Designing a minibinder for a helical site on a glycoside hydrolase

A site built mostly from helices offers few free backbone groups, so a binder must recognize it largely through side chains. Here those are mixed: alanines, leucines and a tryptophan lie among glutamines, asparagines and lysines. The problem is to cover the nonpolar surface without stranding polar groups away from water. The target is a glycoside hydrolase family 57 N-terminal domain-containing protein from Chloroflexota.

Target sequence, possibly one domain of the protein: MLAWDYETFGEHHSRDTGIFEFMRHLPDELGRRDIRTLMPSEIIDEYSDRSYHLPLPAFPCTWAGNGGMEFFLGNAAQQAVFQLMLLAYNKALLTKDKKLIDIAIWLLQSDNLHLIQWFGRYGPEAEVSAYFTPQEWWQLGPNGIVWEIQQVYKNFINALDAYI

Starting binder: SVRVDTSRDADGWNVMTMSYRKDGKDYAALQSIKDDKARITVKDADGNVIFSVDDSSPDWYEKNREVMQSI

This is the structural model for those sequences.
């Protein structure tokens, strides 16, 4: 199974690589070779009786950079905010309310840590982080971004008092 | 349960105070963040400092993970 996001086309692989010309011909070539394209839900529906669980590695890993934790936990600021993420999630679990737990899961988004990477910005992934940062957040600077992220978790954590 | 307050100090640090309960024990934590630096102090219910770190190294949390998770 192959899956890509939009950023693969035109951003990670520029037009000069020929990626757009490749994509122009890909659907017909897949059809000629009897290779199917499916939505994720179609894969789940068709293969639900033949699924396997892949074993997880015994060590923490991510999809970013070299596959380690550096993009999300590589500086002390990220590590401090990560502790706040864990407190928010664990407090949400105490509510036993699926809706509140789902909100806490959304607050575990990796971008809430990746945006803080500004403090140690080096190399291609740091440049990609700056590229995807909204202009309003970019104008806040590194400390301003940390402040806004802290307010999100503080407000959620403190609001949970009403539900426990 | 956990309660959090935030402020900025005169030196530009983003300061966060937390009061929480874990495994039947009450704790008070102070986290300060500026740029890529962080400082953490944790006190027990009697006001004793039981954990303190002032470190900006990339492996700061991993070095202290077991203690951080226990408090």
């Amino acid at each position: 199974m192959l899956a890509w996001d939009y950023e693969t086309f035109g951003e990670h692989h520029s037009r000069d690589t020929g990626i757009f010309e490749f994509m122009r011909h890909l659907p017909d070539e897949l059809g000629r070779r009897d290779i199917r394209t499916l939505m994720p839900s179609e894969i789940i529906d068709e293969y639900s009786d033949r699924s396997y669980h892949l074993p997880l590695p015994a060590f923490p890993c991510t999809w970013a950079g070299n596959g380690g934790m550096e993009f999300f936990l590589g500086n002390a600021a990220q590590q401090a905010v990560f502790q706040l993420m864990l407190l928010a999630y664990n407090k949400a679990l105490l509510t036993k309310d699926k809706k509140l737990i789902d909100i806490a899961i959304w607050l575990l988004q990796s971008d809430n840590l990746h945006l803080i990477q500004w403090f140690g910005r080096y190399g291609p992934e740091a440049e990609v982080s700056a590229y995807f940062t909204p202009q309003e957040w970019w104008q806040l600077g590194p400390n301003g971004i940390v402040w806004e992220i802290q307010q999100v978790y503080k407000n959620f954590i403190n609001a949970l008092d009403a539900y426990i | 349960s956990v309660r959090v307050d935030t402020s900025r100090d005169a030196d530009g640090w983003n300061v966060m105070t937390m009061s929480y309960r874990k495994d039947g024990k009450d704790y008070a934590a102070l986290q300060s963040i500026k740029d890529d630096k962080a400082r953490i102090t944790v006190k027990d219910a009697d006001g004793n400092v039981i954990f303190s770190v002032d470190d900006s190294s990339p492996d700061w949390y991993e070095k202290n993970r077991e203690v951080m998770q226990s408090i």

All structures and outcomes here are computed, and none has been confirmed by experiment. Each candidate is made from the best design so far and compared with it. The binder has 71 residues, so any higher residue number belongs to the target, and all other numbers used here refer to the binder.

The first candidate is R8Q/P58I. R8, on the binder's first strand, lies against target W147, while the loop residue P58 only grazes target G74. Predicted binding is much weaker, and the model cannot place the binder with confidence. Glutamine may cover the indole ring less well than a long cationic side chain, and removing proline may loosen the loop.

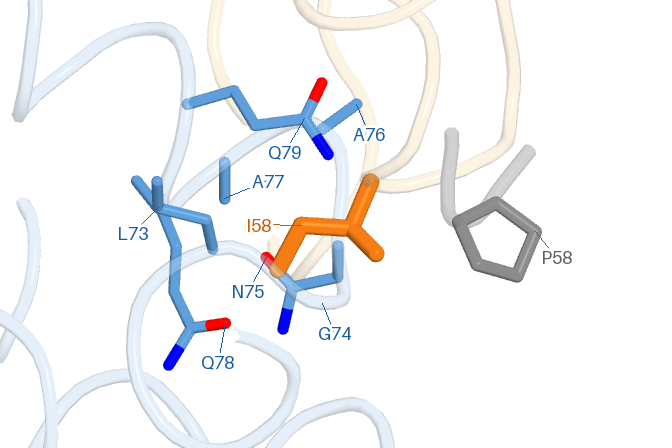
P58I overlaid on the earlier pose near target G74 and Q79, with the old side chain gray, the new one orange and target residues blue. These views use one predicted model apiece and draw its polar contacts as dashes; the description keeps to bonds found in a majority of the models.

R8N/N14M changes two residues that rest on target W147. N14, on the second strand, also hydrogen bonds to the backbone of target N143. The pair scores far below the start, with no reliable pose. Methionine's side chain cannot donate that bond, and asparagine at position 8 has little reach, so either could contribute.

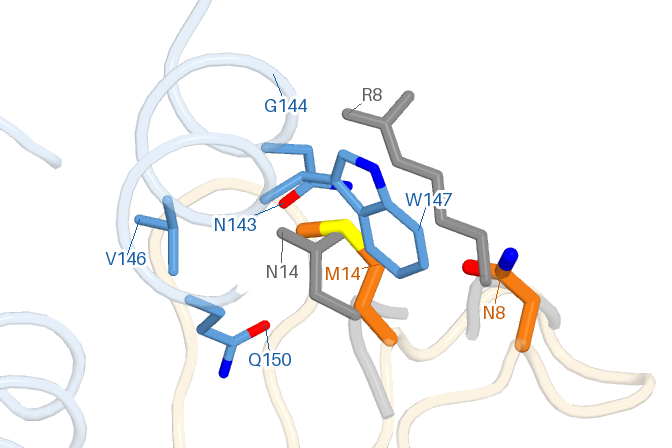
R8N and N14M beside target N143, V146 and W147.

In R8S/P58A, small residues replace the arginine on target W147 and the proline near target G74. Computed binding goes down, and the binder's placement is uncertain. Serine is probably too short to cover the ring, although nothing in the contacts explains why the penalty is milder than for R8Q/P58I.

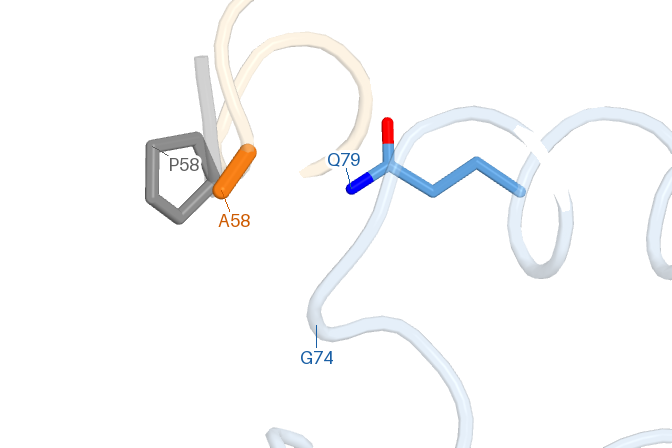
P58A with target G74 and Q79.

M16Q/P58V alters the same proline along with M16, which reaches from the second strand to target L84. This is computed to be strongly unfavorable, and no dependable complex emerges. Glutamine is about as long as methionine, but its amide is costly to strip of water beside a leucine. That is one plausible cause, and the missing proline is another.

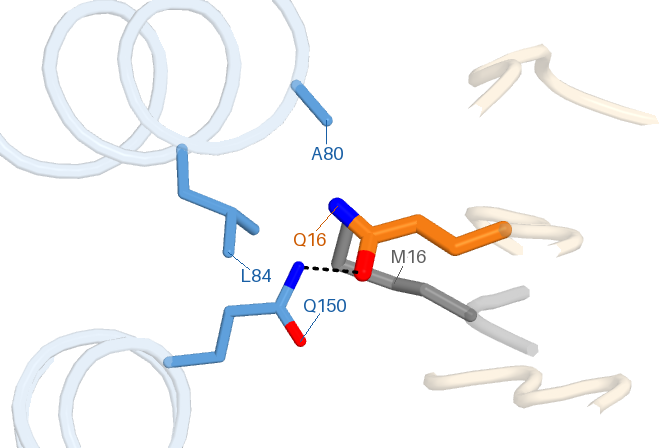
M16Q near target A80, L84 and Q150.

Next comes I33K/S56M. On the third strand, I33 sits among target A77, A80 and V146, whereas S56, in a loop, just brushes A76. By the model, this candidate is far less likely to bind, and its pose is unresolved. Burying a charge among alanines and valine is the likelier difficulty, though S56M is not tested separately.

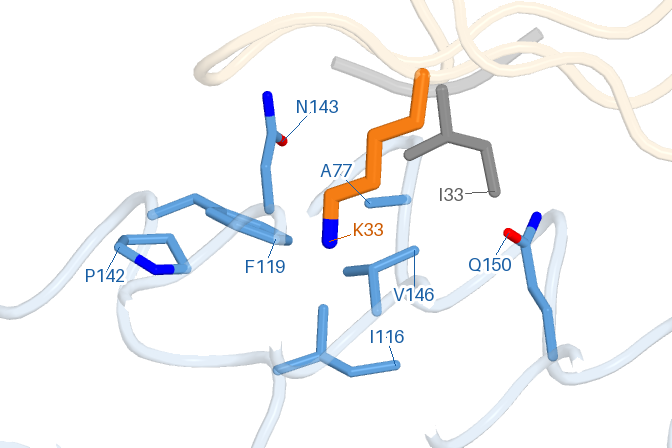
I33K superimposed on the earlier pose, near target A77, F119 and V146.

T6W/P58H pairs another replacement of the peripheral proline with a change on the first strand, where T6 touches target W147 and K154 and hydrogen bonds to Q151. Computed binding falls steeply, leaving no trustworthy contacts to inspect. Tryptophan removes the hydroxyl and may overfill the space, while histidine may add a cost of its own.

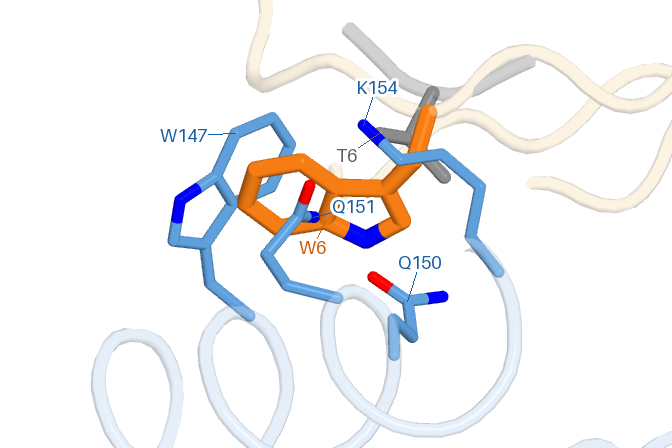
T6W on the earlier pose, among target W147, Q150, Q151 and K154.

I33P/M68A replaces the isoleucine facing target A77, A80 and V146, together with a methionine of the binder's helix that meets Q83. The result scores far below the start and has no convincing pose. Proline lacks a backbone NH and often disrupts strands, so the fold itself may suffer. Alanine also gives up most of methionine's reach.

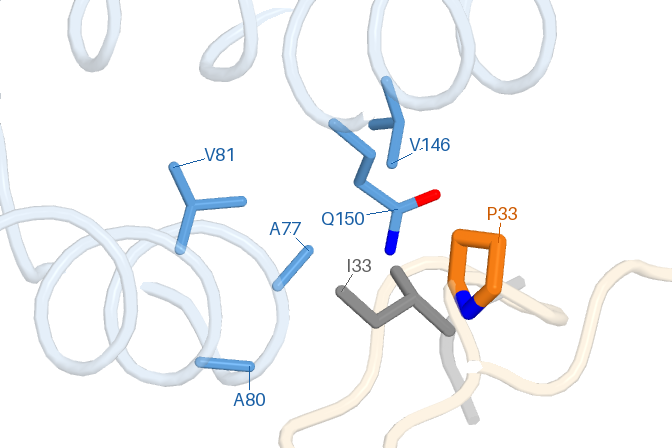
I33P laid over the earlier pose, with target A77, A80 and V146.

S7F/N14F introduces two aromatic rings. S7, on the first strand, hardly meets target W147, while N14 leans on it and bonds to the N143 backbone. Predicted binding is far weaker, and the model settles on no clear arrangement. As with N14M, extra hydrophobic surface may be a poor exchange for a well-placed amide.

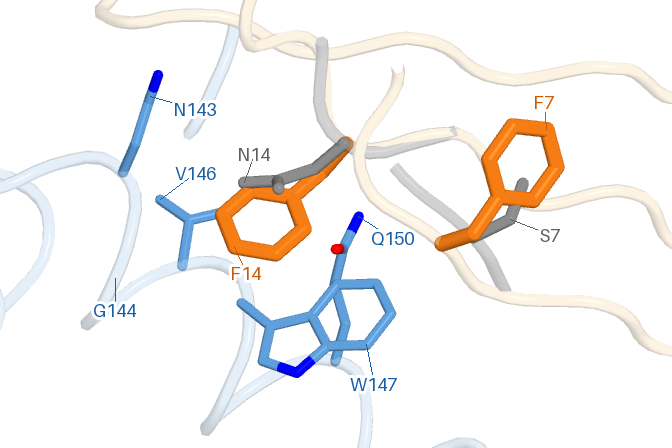
S7F and N14F on the earlier pose, beside target N143 and W147.

D5T/R8K stays within the first strand, where D5 skims target K154 and R8 covers part of W147. The combination is computed to be highly unfavorable, with no secure placement. Lysine keeps the positive charge and D5 makes little contact, so the contacts do not explain the size of this loss. Weaker attraction to K154 is one possibility.

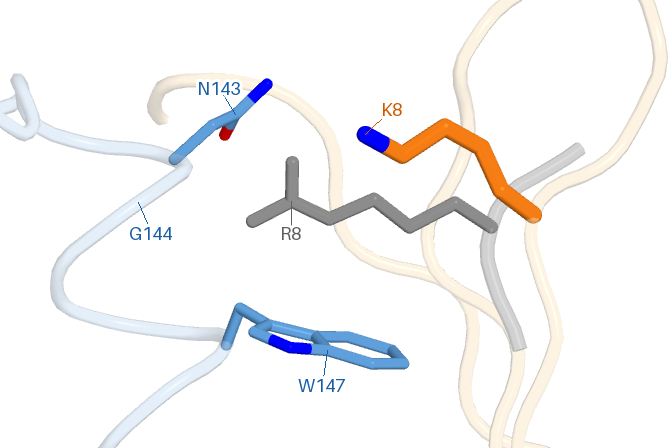
R8K overlaid on the earlier pose, with target N143, G144 and W147.

In V4K/Q31R, both new side chains are cations. V4, on the first strand, nestles against target K154 and I157 and hydrogen bonds through backbone to N158, while Q31, on the third, rests on A80. Computed binding drops sharply, and no pose is credible. Lysine may be repelled by K154, and arginine may be hard to accommodate over a nonpolar alanine.

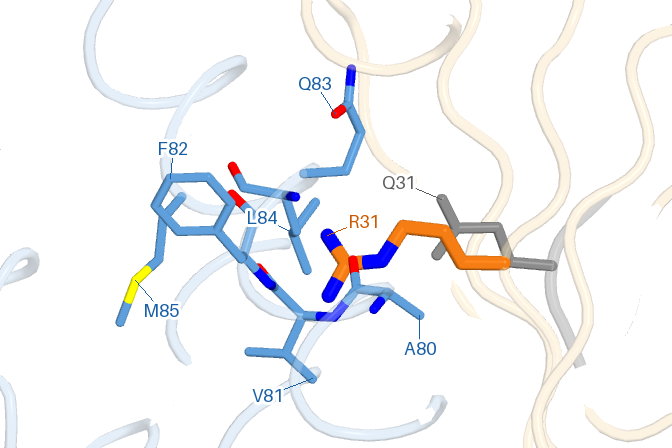
Q31R on the earlier pose, facing target A80, Q83 and L84.

D36S/A38V changes the region around target A76. The loop residue D36 touches N75 and shares a backbone-to-backbone hydrogen bond with A76, which A38 contacts from the fourth strand. The model finds binding much less likely and gives no firm pose. Branched valine may crowd this close approach, or serine may alter the loop's shape.

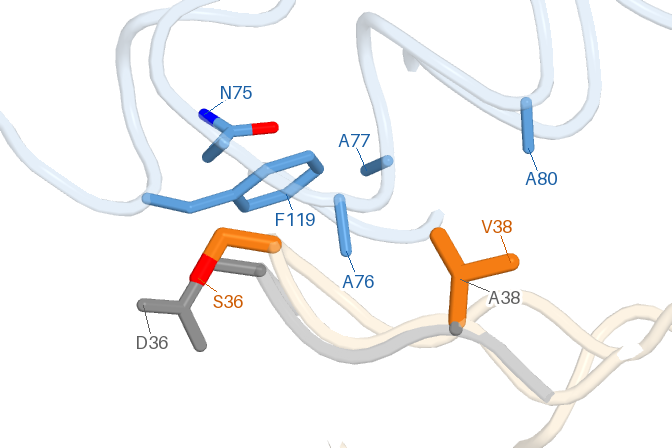
D36S and A38V superimposed on the earlier pose, near target N75, A76 and A77.

M18F/Y61W involves the second strand, where M18 touches target L87, and the helix, where Y61 touches Q79. Predicted binding is stronger, and this becomes the best design so far, carrying both substitutions forward. F18 spans target L84 and L87, while W61 lies against Q79, F82 and L86 and adds a backbone hydrogen bond with Q79.

Elsewhere, M16 gains contact with target Q150, W60 with A80, and M68 forms a backbone hydrogen bond with Q83. V2 leaves target I157, and G12 loses its backbone bond with N143. The broader rings probably help by covering more of the target's nonpolar helix face, though neither can be credited alone.

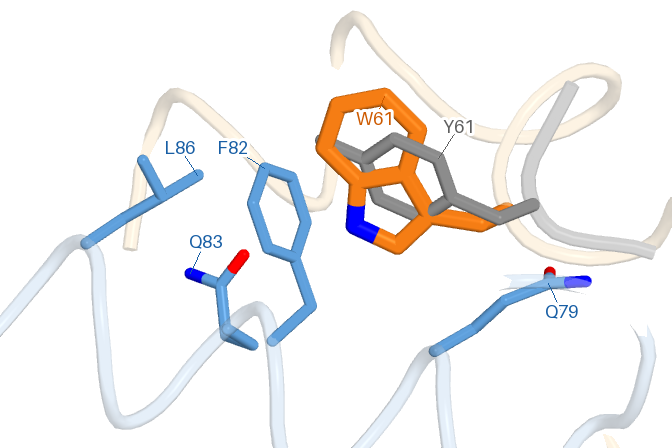
Y61W with target Q79, F82, Q83 and L86.

On this new background, D35G/D36E changes adjacent loop residues. D35 has a backbone hydrogen bond with target N143, and D36 touches N75 and bonds to the A76 backbone. The candidate scores below the best design so far. Those contacts survive, and E36 even adds a backbone bond to target A77, but F18 loses L84, W60 loses A80 and M68 loses its bond with Q83. A local gain may come with a shift that spoils packing farther away.

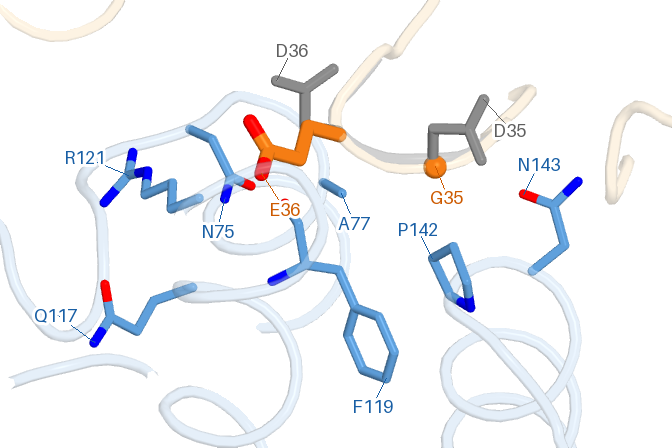
D35G and D36E near target N75, A77, F119 and N143.

S7D/I33F replaces the serine at the fringe of target W147 and the isoleucine against A77, A80 and V146. Computed binding is essentially unchanged, and the pair is not kept. D7 remains marginal, and F33 retains A77 and V146 while trading A80 for A76. D36 parts from target N75, and W60 from A80. Position 33 seems able to accept a larger hydrophobic group, without evident benefit.

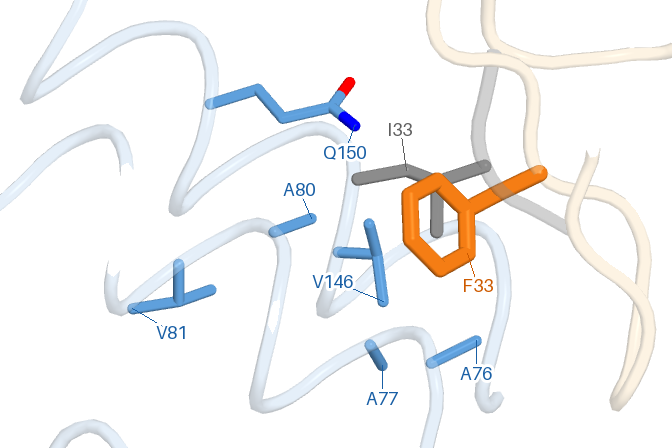
I33F among target A76, A77, A80 and V146.

V4L/A38R enlarges the valine beside target K154, I157 and N158 and the alanine on A76. Predicted binding weakens greatly, and the binder has no well-defined position. Arginine may not fit where a methyl group sat, and leucine, although still nonpolar, differs in shape from valine and favors strands less.

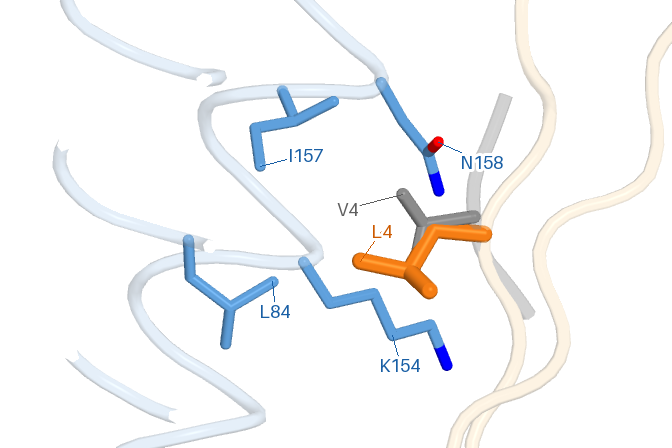
V4L beside target K154, I157 and N158.

T6Q/N14L alters two neighbors of target W147: T6, which also meets K154 and hydrogen bonds to Q151, and N14, which bonds to the N143 backbone. It scores far below the best design so far, without a reliable pose. Leucine cannot reproduce asparagine's bond, and glutamine may carry its polar group too far out to stand in for threonine.

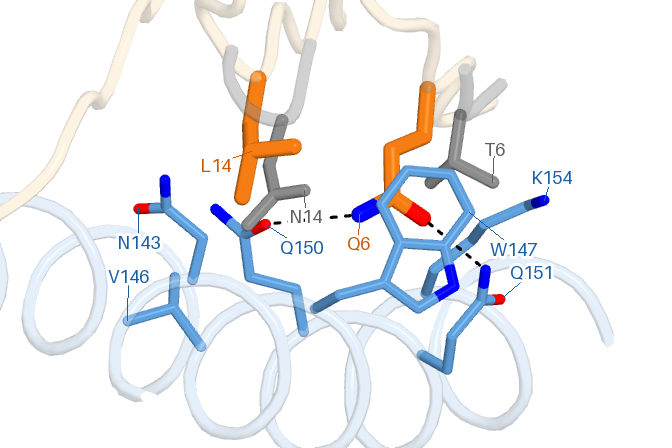
T6Q and N14L with target N143, W147, Q151 and K154.

In V2E/A38L, the first substitution removes a loop valine that touches target L87 and has a backbone hydrogen bond with K91, and the second removes the alanine on A76. The pair is computed to be very unfavorable, and its pose is uncertain. Glutamate may sit poorly beside leucine. Valine, arginine and leucine at position 38 have all accompanied large losses, which suggests limited room, although each came with another substitution.

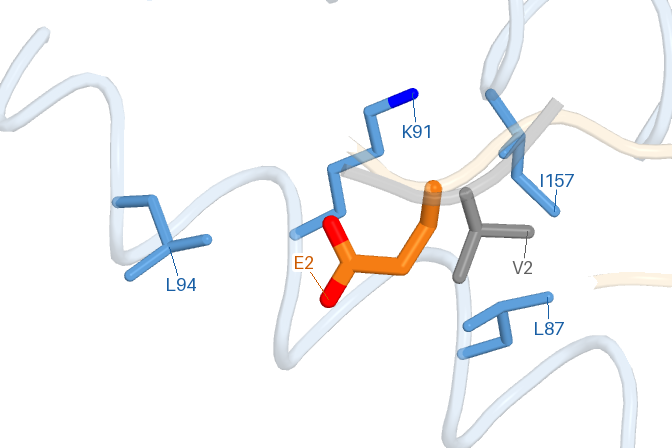
V2E near target L87, K91, L94 and I157.

R8K/N64S changes the arginine on target W147 and a helix asparagine that has no consistent target contact. Computed binding goes up markedly, and both substitutions pass into the best design so far. K8 still lies on W147, and S64 now hydrogen bonds to target Q83. T6 gains contact with target Q150 and M16 with Y153, while V2 switches its backbone bond from K91 to D161. The salt bridge from R3 to target D161 disappears, as does a backbone bond between P58 and Q79.

Serine's short hydroxyl side chain may let the binder's helix settle against Q83. R8K also appeared in the strongly unfavorable D5T/R8K, so a pair's outcome cannot simply be assigned to each member.

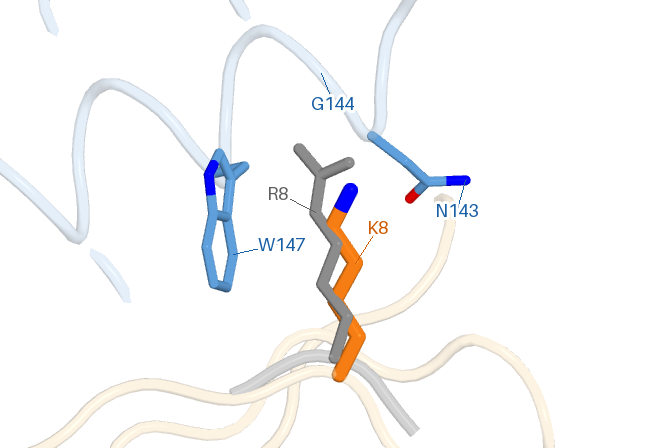
R8K beside target N143, G144 and W147.

K8R/F18L restores arginine in place of the lysine on target W147 and shrinks the residue spanning L84 and L87. Predicted binding stays about level, and neither substitution is adopted. R8 covers W147, but L18 only brushes L87. R3 gains contact with target N158, and M16 loses Y153. Unless the two effects cancel, neither lysine nor phenylalanine is essential. This hints that S64 and W61 mattered more in the earlier gains, though no candidate isolates them.

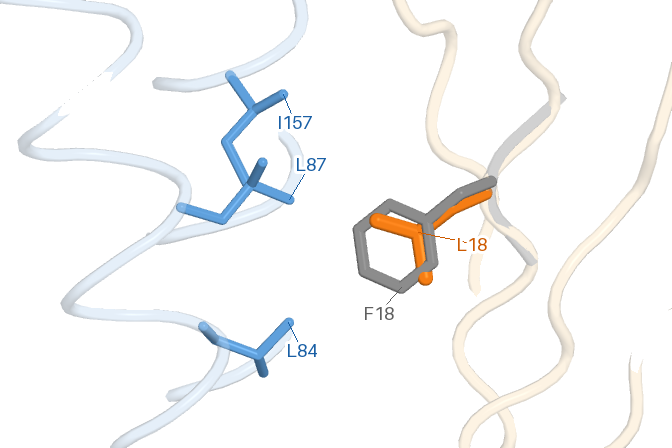
F18L with target L84, L87 and I157.

The best design overall is R8K/M18F/Y61W/N64S. It scores far above the start, and its interface is predicted with confidence.

Final binder: SVRVDTSKDADGWNVMTFSYRKDGKDYAALQSIKDDKARITVKDADGNVIFSVDDSSPDWWEKSREVMQSI

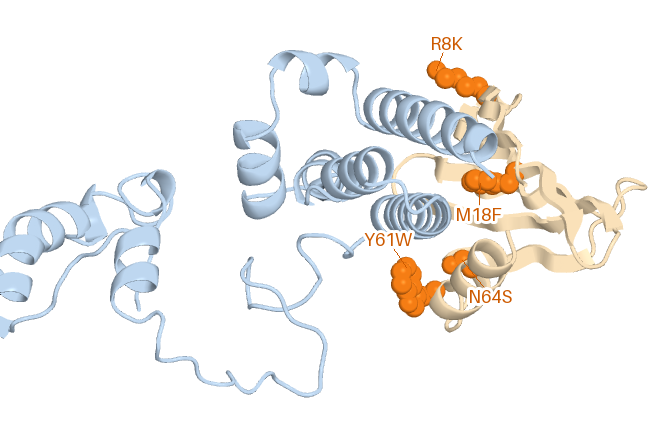
The whole final complex, with the target pale blue, the binder pale orange and side chains that differ from the start as orange spheres.

Against this target, the predictions favor nonpolar side chains on the binder's sheet: V4 against target K154 and I157, M16 against L84 and Y153, F18 or apparently leucine near L87, and isoleucine or phenylalanine at position 33 against A77 and V146. Around target W147 they favor a long cation at position 8, lysine or arginine, with compact polar residues nearby, T6 bonding to Q151 and N14 to the N143 backbone. On the binder's helix they favor a broad aromatic at position 61 over target Q79, F82 and Q83, a small hydroxyl at position 64 for Q83, and M68 lying on Q83 and L87.

The predictions disfavor candidates that put charged or polar groups at the nonpolar contacts, proline in the third strand, bulk at positions 6 or 38, or a hydrophobic residue at position 14. Candidates replacing P58 or D36 also score lower. Because every substitution is tested in a pair, these preferences remain inferences about individual positions.